The target was a bacterial hemerythrin-like domain-containing protein.

Target sequence: MKPLKRHPALIGLSRDHHHSLSLCVRLLRTPEERHRDELEPHFSELETHFREEETKFAPIWQNVAPELKQRFEKDHARLRQMMASPEYGNAAWNTAFATTLRDHARFEERELFPAAEPFLPA

Starting minibinder sequence: MIEELRRKKDRQKYYRDKYLGYNLSDAEEHFIVFANVWDELKRSGGLNSAALVAGLLSNYDSFMRKIDAFERNQ

All structures and binding effects described here were predicted by computer, and none was measured.

The first variant, E28H+E29Q, made the modelled interaction much weaker than that of the starting design. Both positions lay on the binder's second helix, where E28 had hydrogen-bonded to target H18 and E29 had formed salt bridges with target R106 and R110. The variant could not be placed reliably on the target. Removing a negative charge beside two arginines was a plausible cause, although the two mutations could not be judged separately.

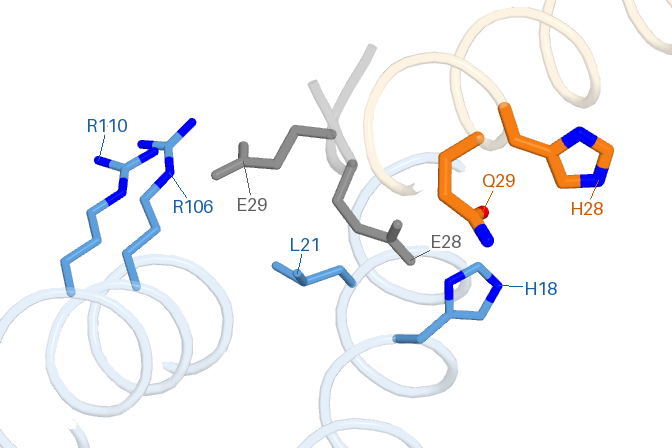
E28H+E29Q laid onto the starting pose, with old side chains in gray, new ones in orange and target H18, L21, R106 and R110 in blue. Each close-up shows one of several predicted models, with close polar atoms joined by dashes; the text goes by what most predictions agree on, which may be fewer bonds.

With R16Y, in the first helix, the modelled interaction became much stronger. The arginine had only grazed target H18, whereas the tyrosine lay against it and made a hydrogen bond. A neutral ring with a hydroxyl probably suited this histidine, on an arginine-rich surface, better than another positive charge. Nearby, binder L20 gained contact with target R15, and binder E28 traded target H18 for a salt bridge with target R6. This variant became the working design.

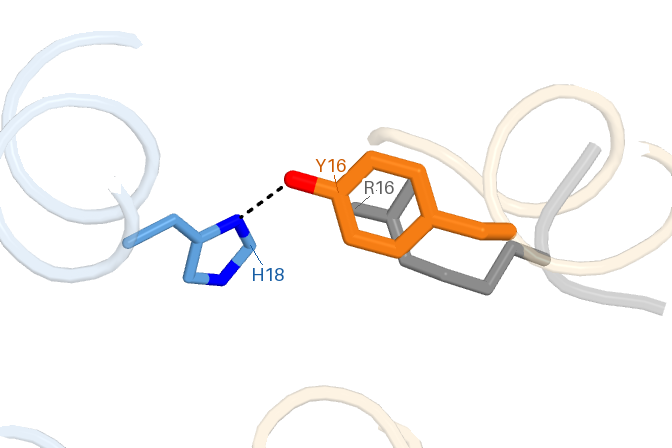
R16Y beside target H18.

G21I, in the loop between the first two helices, weakened the modelled interaction sharply. The isoleucine kept the glycine's main-chain hydrogen bond to target R6 and added packing against target K5, so the contacts did not explain the loss. A bulky, beta-branched residue may have strained a loop conformation that came easily to glycine.

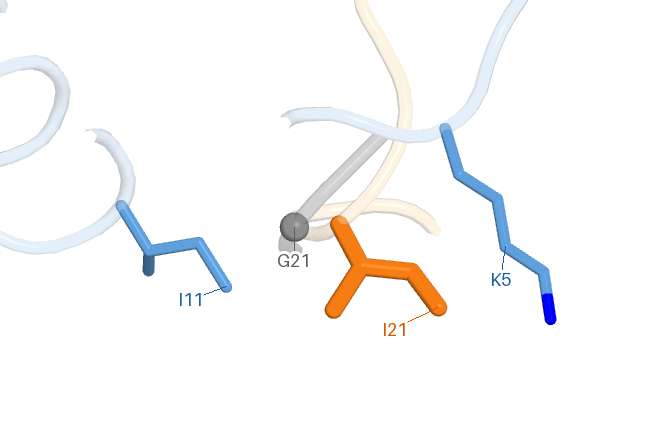
G21I with target K5 and I11.

Next came N23D+E40I, and the modelled interaction was far weaker. Binder N23, in the loop, had paired its backbone with that of target L4, while E40, late in the second helix, had formed a salt bridge with target R29. No trustworthy complex emerged. Isoleucine could not replace that charge pair, and aspartate might have unsettled the loop, but either could have been responsible.

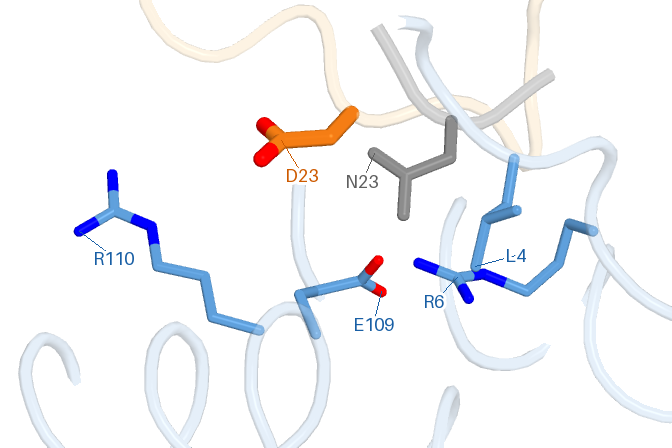
N23D among target L4, R6, E109 and R110.

The loop mutation Y22D left the modelled interaction much weaker. The tyrosine had rested against target K5; the aspartate still touched that lysine and even formed a salt bridge with it, while binder E28 lost its bridge to target R6. An exposed ion pair was apparently a poor substitute for a broad ring that could lie along the lysine's hydrocarbon chain.

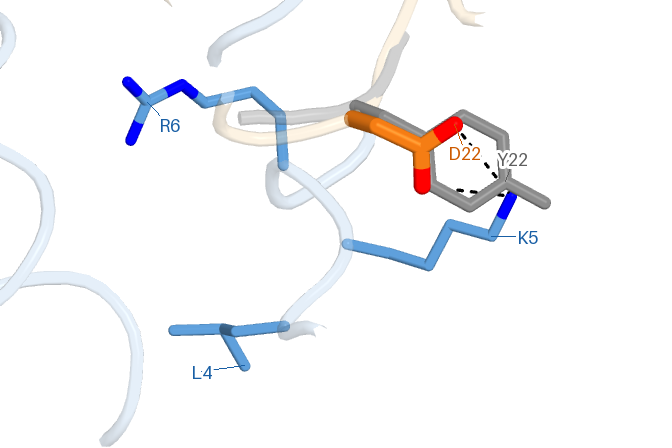
Y22D alongside target L4, K5 and R6.

E29N+N36R changed two positions on the second helix and greatly weakened the modelled interaction. In the working design, E29 had paired with target R106, and N36 had hydrogen-bonded to target S22 and R26 while touching V25. The variant had no dependable binding geometry. It both removed an acid and put a long cation near target arginines, so unfavorable charge was a reasonable suspect, with neither mutation singled out.

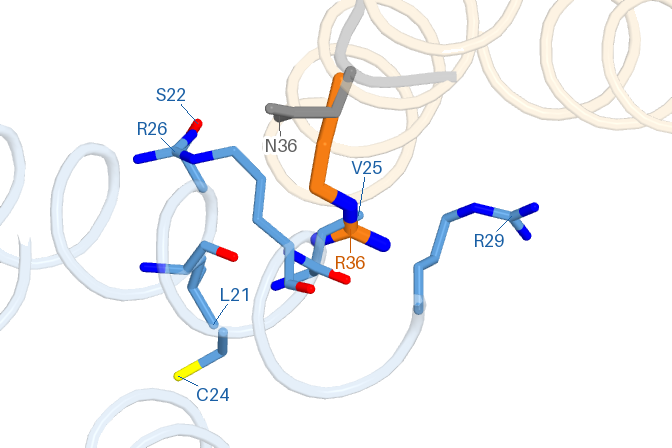
N36R laid onto the working design's pose, near target S22, V25, R26 and R29.

In the third helix, N59A+E71I gave a weaker modelled interaction. Neither position made a lasting contact with the target before or after. Elsewhere, binder Y16 stopped packing against target H18, and binder E28 switched from target R6 back to H18. Any effect was presumably indirect, perhaps through the way the binder's helices sat together.

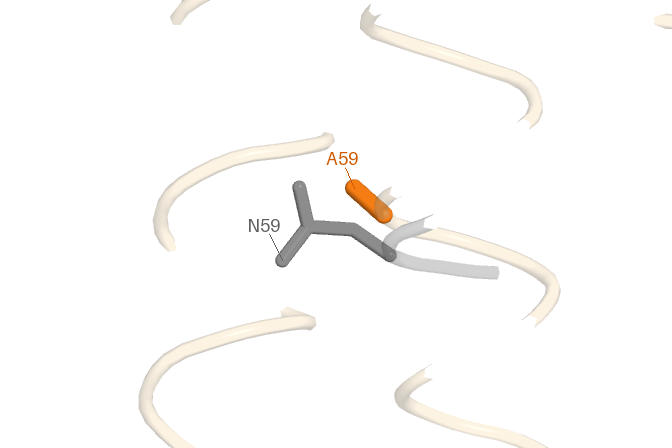
N59A, with no target residue close enough to be drawn.

The modelled interaction became far weaker with I32T. This isoleucine, in the middle of the second helix, had nestled against target H18, L21 and S22, and with threonine there the binder's placement was uncertain. Threonine retained the beta branch but was smaller and more polar, which suggested that this patch of target helix needed a substantial hydrophobic side chain to cover it.

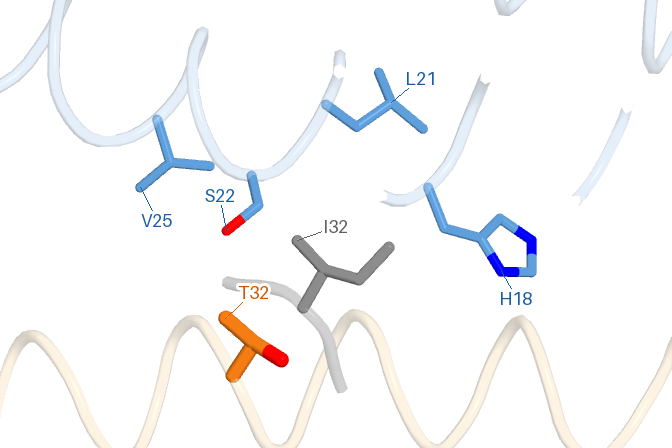
I32T laid onto the working design's pose, facing target H18, L21, S22 and V25.

G21S+G55E strengthened the modelled interaction. In the loop, serine preserved the main-chain hydrogen bond to target R6 and touched target K5, with much less bulk than the earlier isoleucine. On the third helix, where glycine had made no lasting contact, E55 reached target R29 to form a salt bridge. Binder S25 also met target E109, although binder Y16 lost its hydrogen bond to target H18. The new charge pair was an attractive explanation, but its share could not be isolated. Both mutations joined R16Y in the working design.

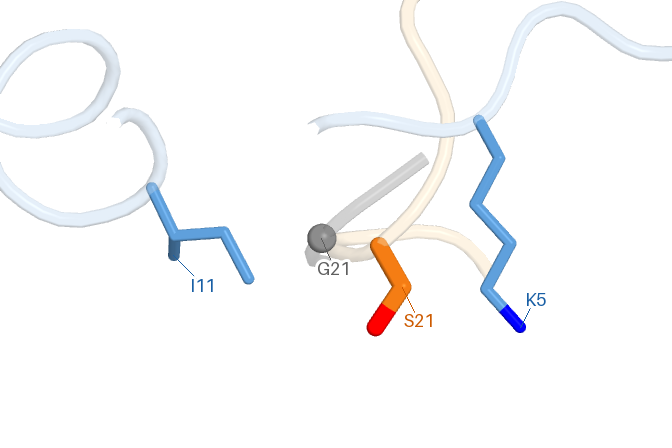
G21S with target K5 and I11.

Against that design, S21E+N36H produced a much weaker modelled interaction. Binder E21 kept the backbone bond and added a salt bridge to target K5 and contact with target I11. Binder H36 still hydrogen-bonded to target S22 and lay against V25 and R26, but lacked the asparagine's hydrogen bond to R26. That missing bond, or the larger residue in the loop, may have outweighed the added contacts.

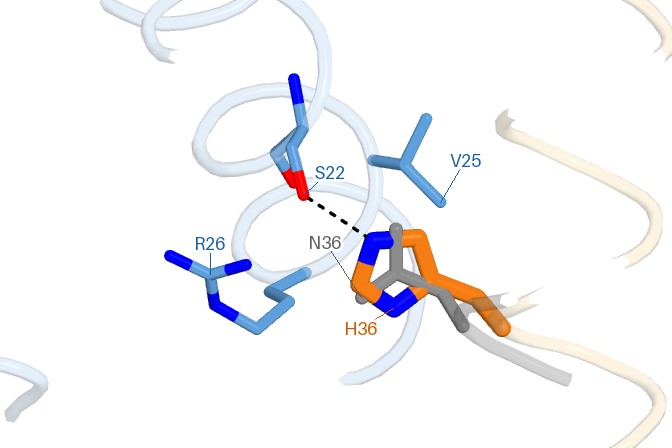
N36H beside target S22, V25 and R26.

For E28F+N73S, the modelled interaction came out stronger. Binder E28 had both touched and hydrogen-bonded to target H18; phenylalanine kept only the packing, and binder Y16 regained its hydrogen bond to the histidine. Two aromatic rings now met target H18, which may have covered it better while leaving the polar contact to the tyrosine. Near the binder's C terminus, position 73 merely brushed the target's first few residues before and after, though a contribution could not be excluded. Both mutations were carried into the working design.

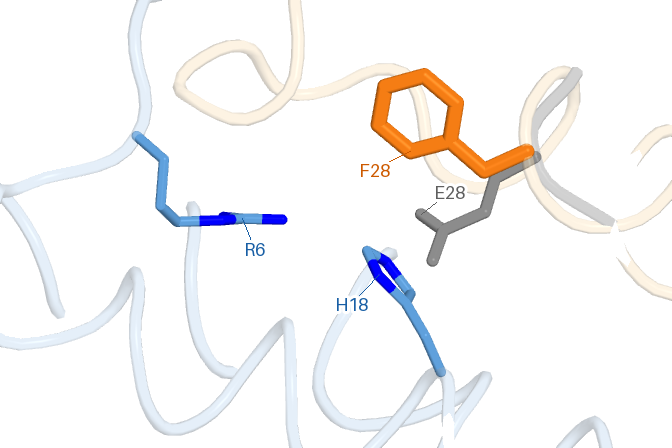
E28F with target R6 and H18.

Y16N+I32E made the modelled interaction far weaker. Binder Y16 and I32 had both leaned on target H18, with I32 also covering target L21 and S22, and the variant found no convincing position. The result agreed with the earlier single mutations, which had favored a ring at binder position 16 and a hydrophobic residue at 32, but did not show how the loss was divided.

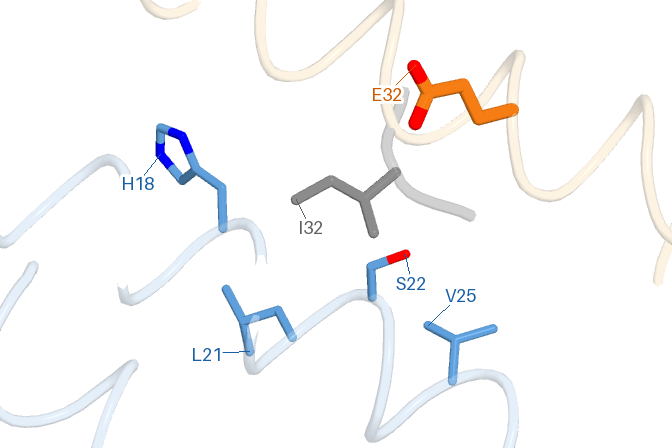
I32E laid onto the working design's pose, facing target H18, L21, S22 and V25.

A large weakening of the modelled interaction followed D26I+L47I. Binder D26, near the start of the second helix, had formed a salt bridge with target R110, whereas L47 sat in a binder loop with no persistent target contact. The complex was too uncertain to read new contacts from. Loss of the acid seemed the likelier cause, given how conservative the other mutation was.

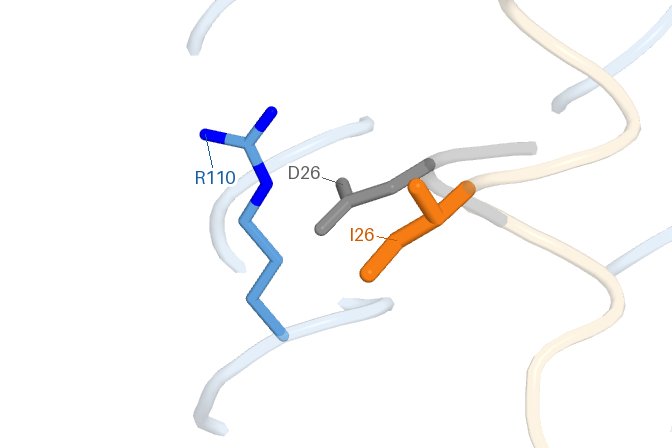
D26I laid onto the working design's pose, next to target R110.

When S21Y+F28L was tried, the modelled interaction was much weaker. Binder S21 had held the backbone of target R6, and binder F28 had lain against target H18; the variant could not be positioned with confidence. Tyrosine fitted the pattern of larger residues faring badly at position 21, but leucine also gave up the flat aromatic face at 28, so the cause remained ambiguous.

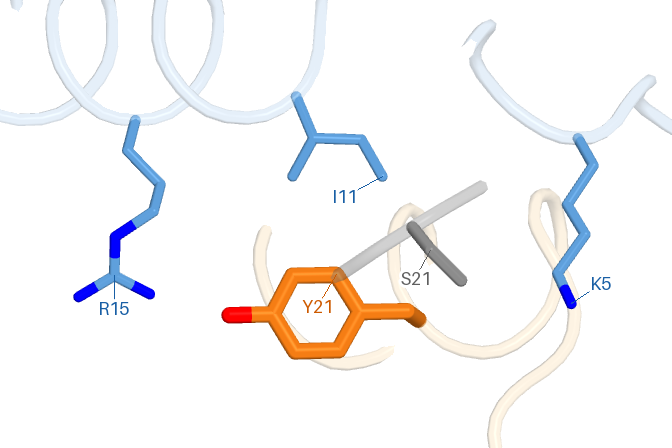
S21Y laid onto the working design's pose, near target K5, I11 and R15.

F28Y on its own weakened the modelled interaction. The tyrosine packed against target H18 as the phenylalanine had, and its hydroxyl gained no hydrogen bond to the target, while binder S25 lost touch with target E109. The extra polar group may have been costly to accommodate, or may have nudged the start of the second helix.

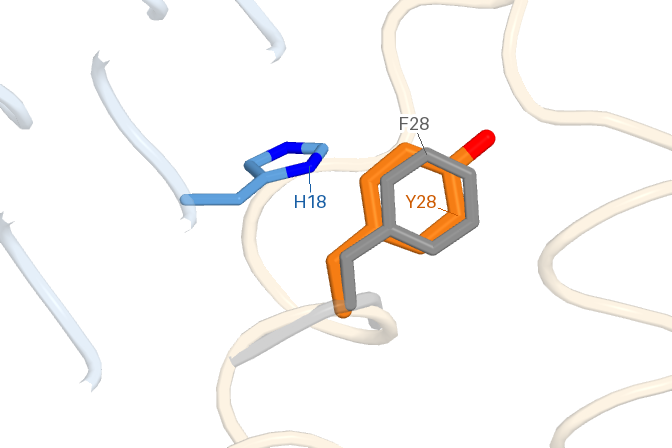
F28Y against target H18.

With D26H, the modelled interaction became far weaker. A mostly neutral histidine could not be expected to reproduce the aspartate's salt bridge with target R110, and no reliable bound arrangement was found. Because this mutation came alone, it showed that binder position 26 mattered in itself and supported the inference that it needed a negative charge.

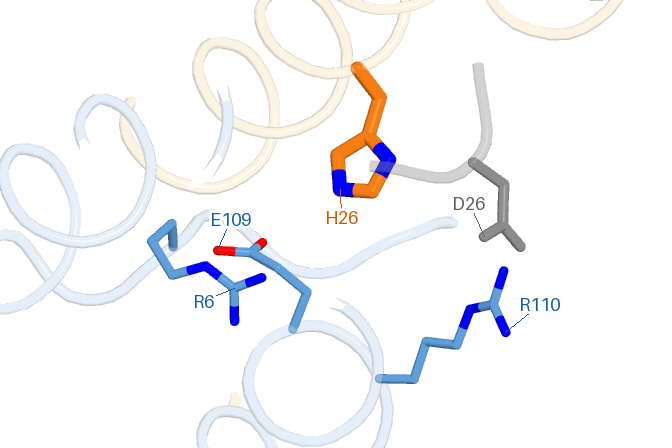
D26H laid onto the working design's pose, among target R6, E109 and R110.

The pair Y22K+F70N greatly weakened the modelled interaction. Both aromatic residues had rested on the target's N-terminal loop, binder Y22 on target K5 and binder F70, from the third helix, on target P3. Without them the binding mode was poorly defined. A lysine facing another lysine and the loss of a ring against proline were both plausible penalties, though F70 was never changed alone.

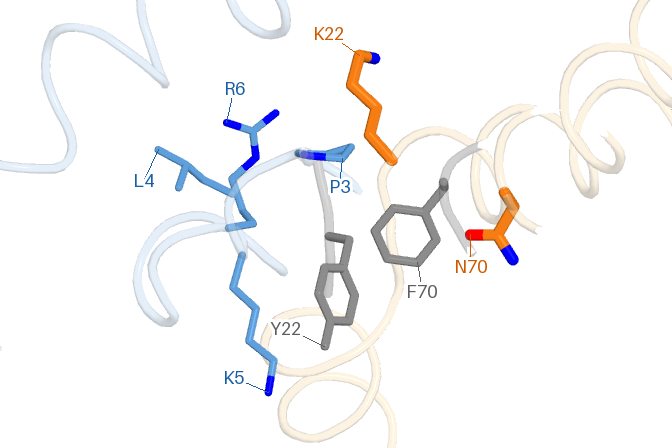
Y22K+F70N laid onto the working design's pose, along target P3, L4, K5 and R6.

V33L+L57I left the modelled interaction essentially unchanged. On the second helix, leucine made fuller contact with target V25, which the valine had scarcely reached, while binder position 57 had no regular target partner in either form. The added hydrophobic contact brought no evident benefit in this pairing, and neither mutation was kept.

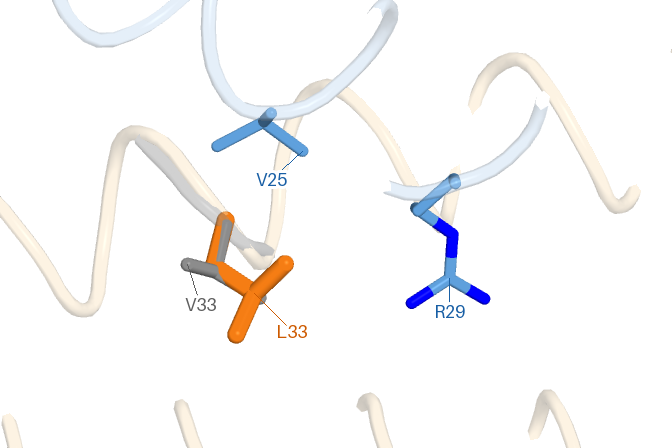
V33L near target V25 and R29.

After Q12M+S49A, the modelled interaction was about as strong as before. These positions, in the binder's first and third helices, made no sustained target contact with either the old or the new side chains. Binder E29 lost its salt bridge to target R110 without apparent cost, suggesting that this particular pairing was dispensable. The working design stayed as it was.

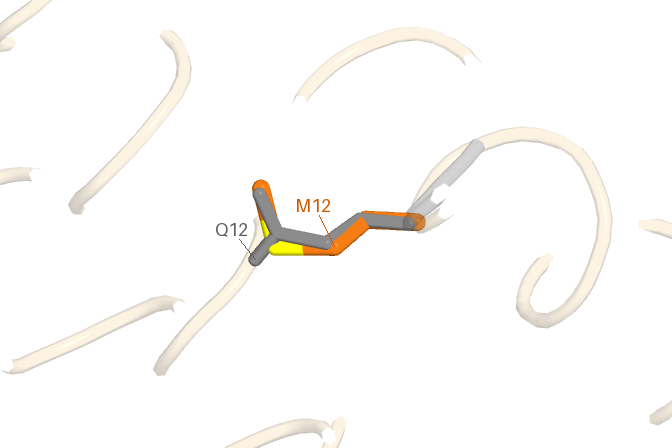
Q12M, with no target residue close enough to be drawn.

The best design overall was therefore R16Y+G21S+E28F+G55E+N73S, whose modelled interaction was much stronger than that of the start and whose interface was predicted with confidence.

Final sequence: MIEELRRKKDRQKYYYDKYLSYNLSDAFEHFIVFANVWDELKRSGGLNSAALVAELLSNYDSFMRKIDAFERSQ

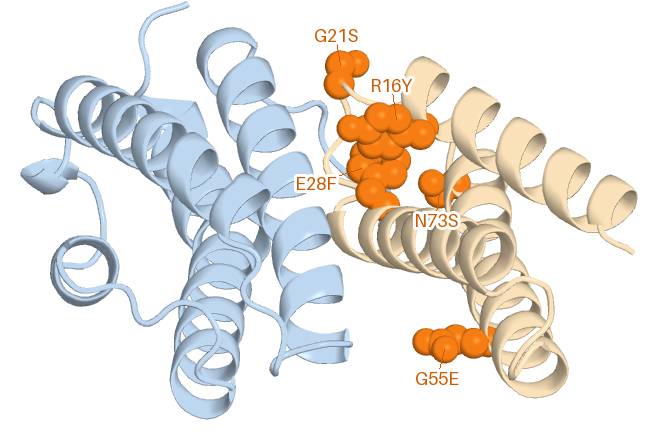
The whole final complex, with the target in pale blue, the binder in pale orange and the side chains that differ from the start as orange spheres.

Taken together, the predictions favored a binder with an aromatic and hydrophobic center flanked by acids. At the center, target H18 was met by binder Y16, F28 and I32, with I32 extending over target L21 and S22. Single mutations supported tyrosine over arginine at 16, phenylalanine over tyrosine at 28 and isoleucine over threonine at 32. On one flank, binder D26 and E29 faced target R110 and R106; on the other, binder E40 and E55 shared target R29, and binder N36 offered a compact amide to target S22 and R26. Of these polar positions only D26 was tested alone, so the case for the others rested on contacts and paired mutations.

Along the target's N-terminal loop, the predictions favored main-chain hydrogen bonds from binder positions 21 and 23, a small residue such as serine or glycine at 21, and aromatic rings at 22 and, less certainly, 70, against target K5 and P3. The changes to avoid in the binder were added bulk at 21, polar residues at 32, loss of the ring at 22 or the acid at 26, and probably larger side chains at 36. An extra contact or salt bridge was not enough by itself to make the predicted binding stronger.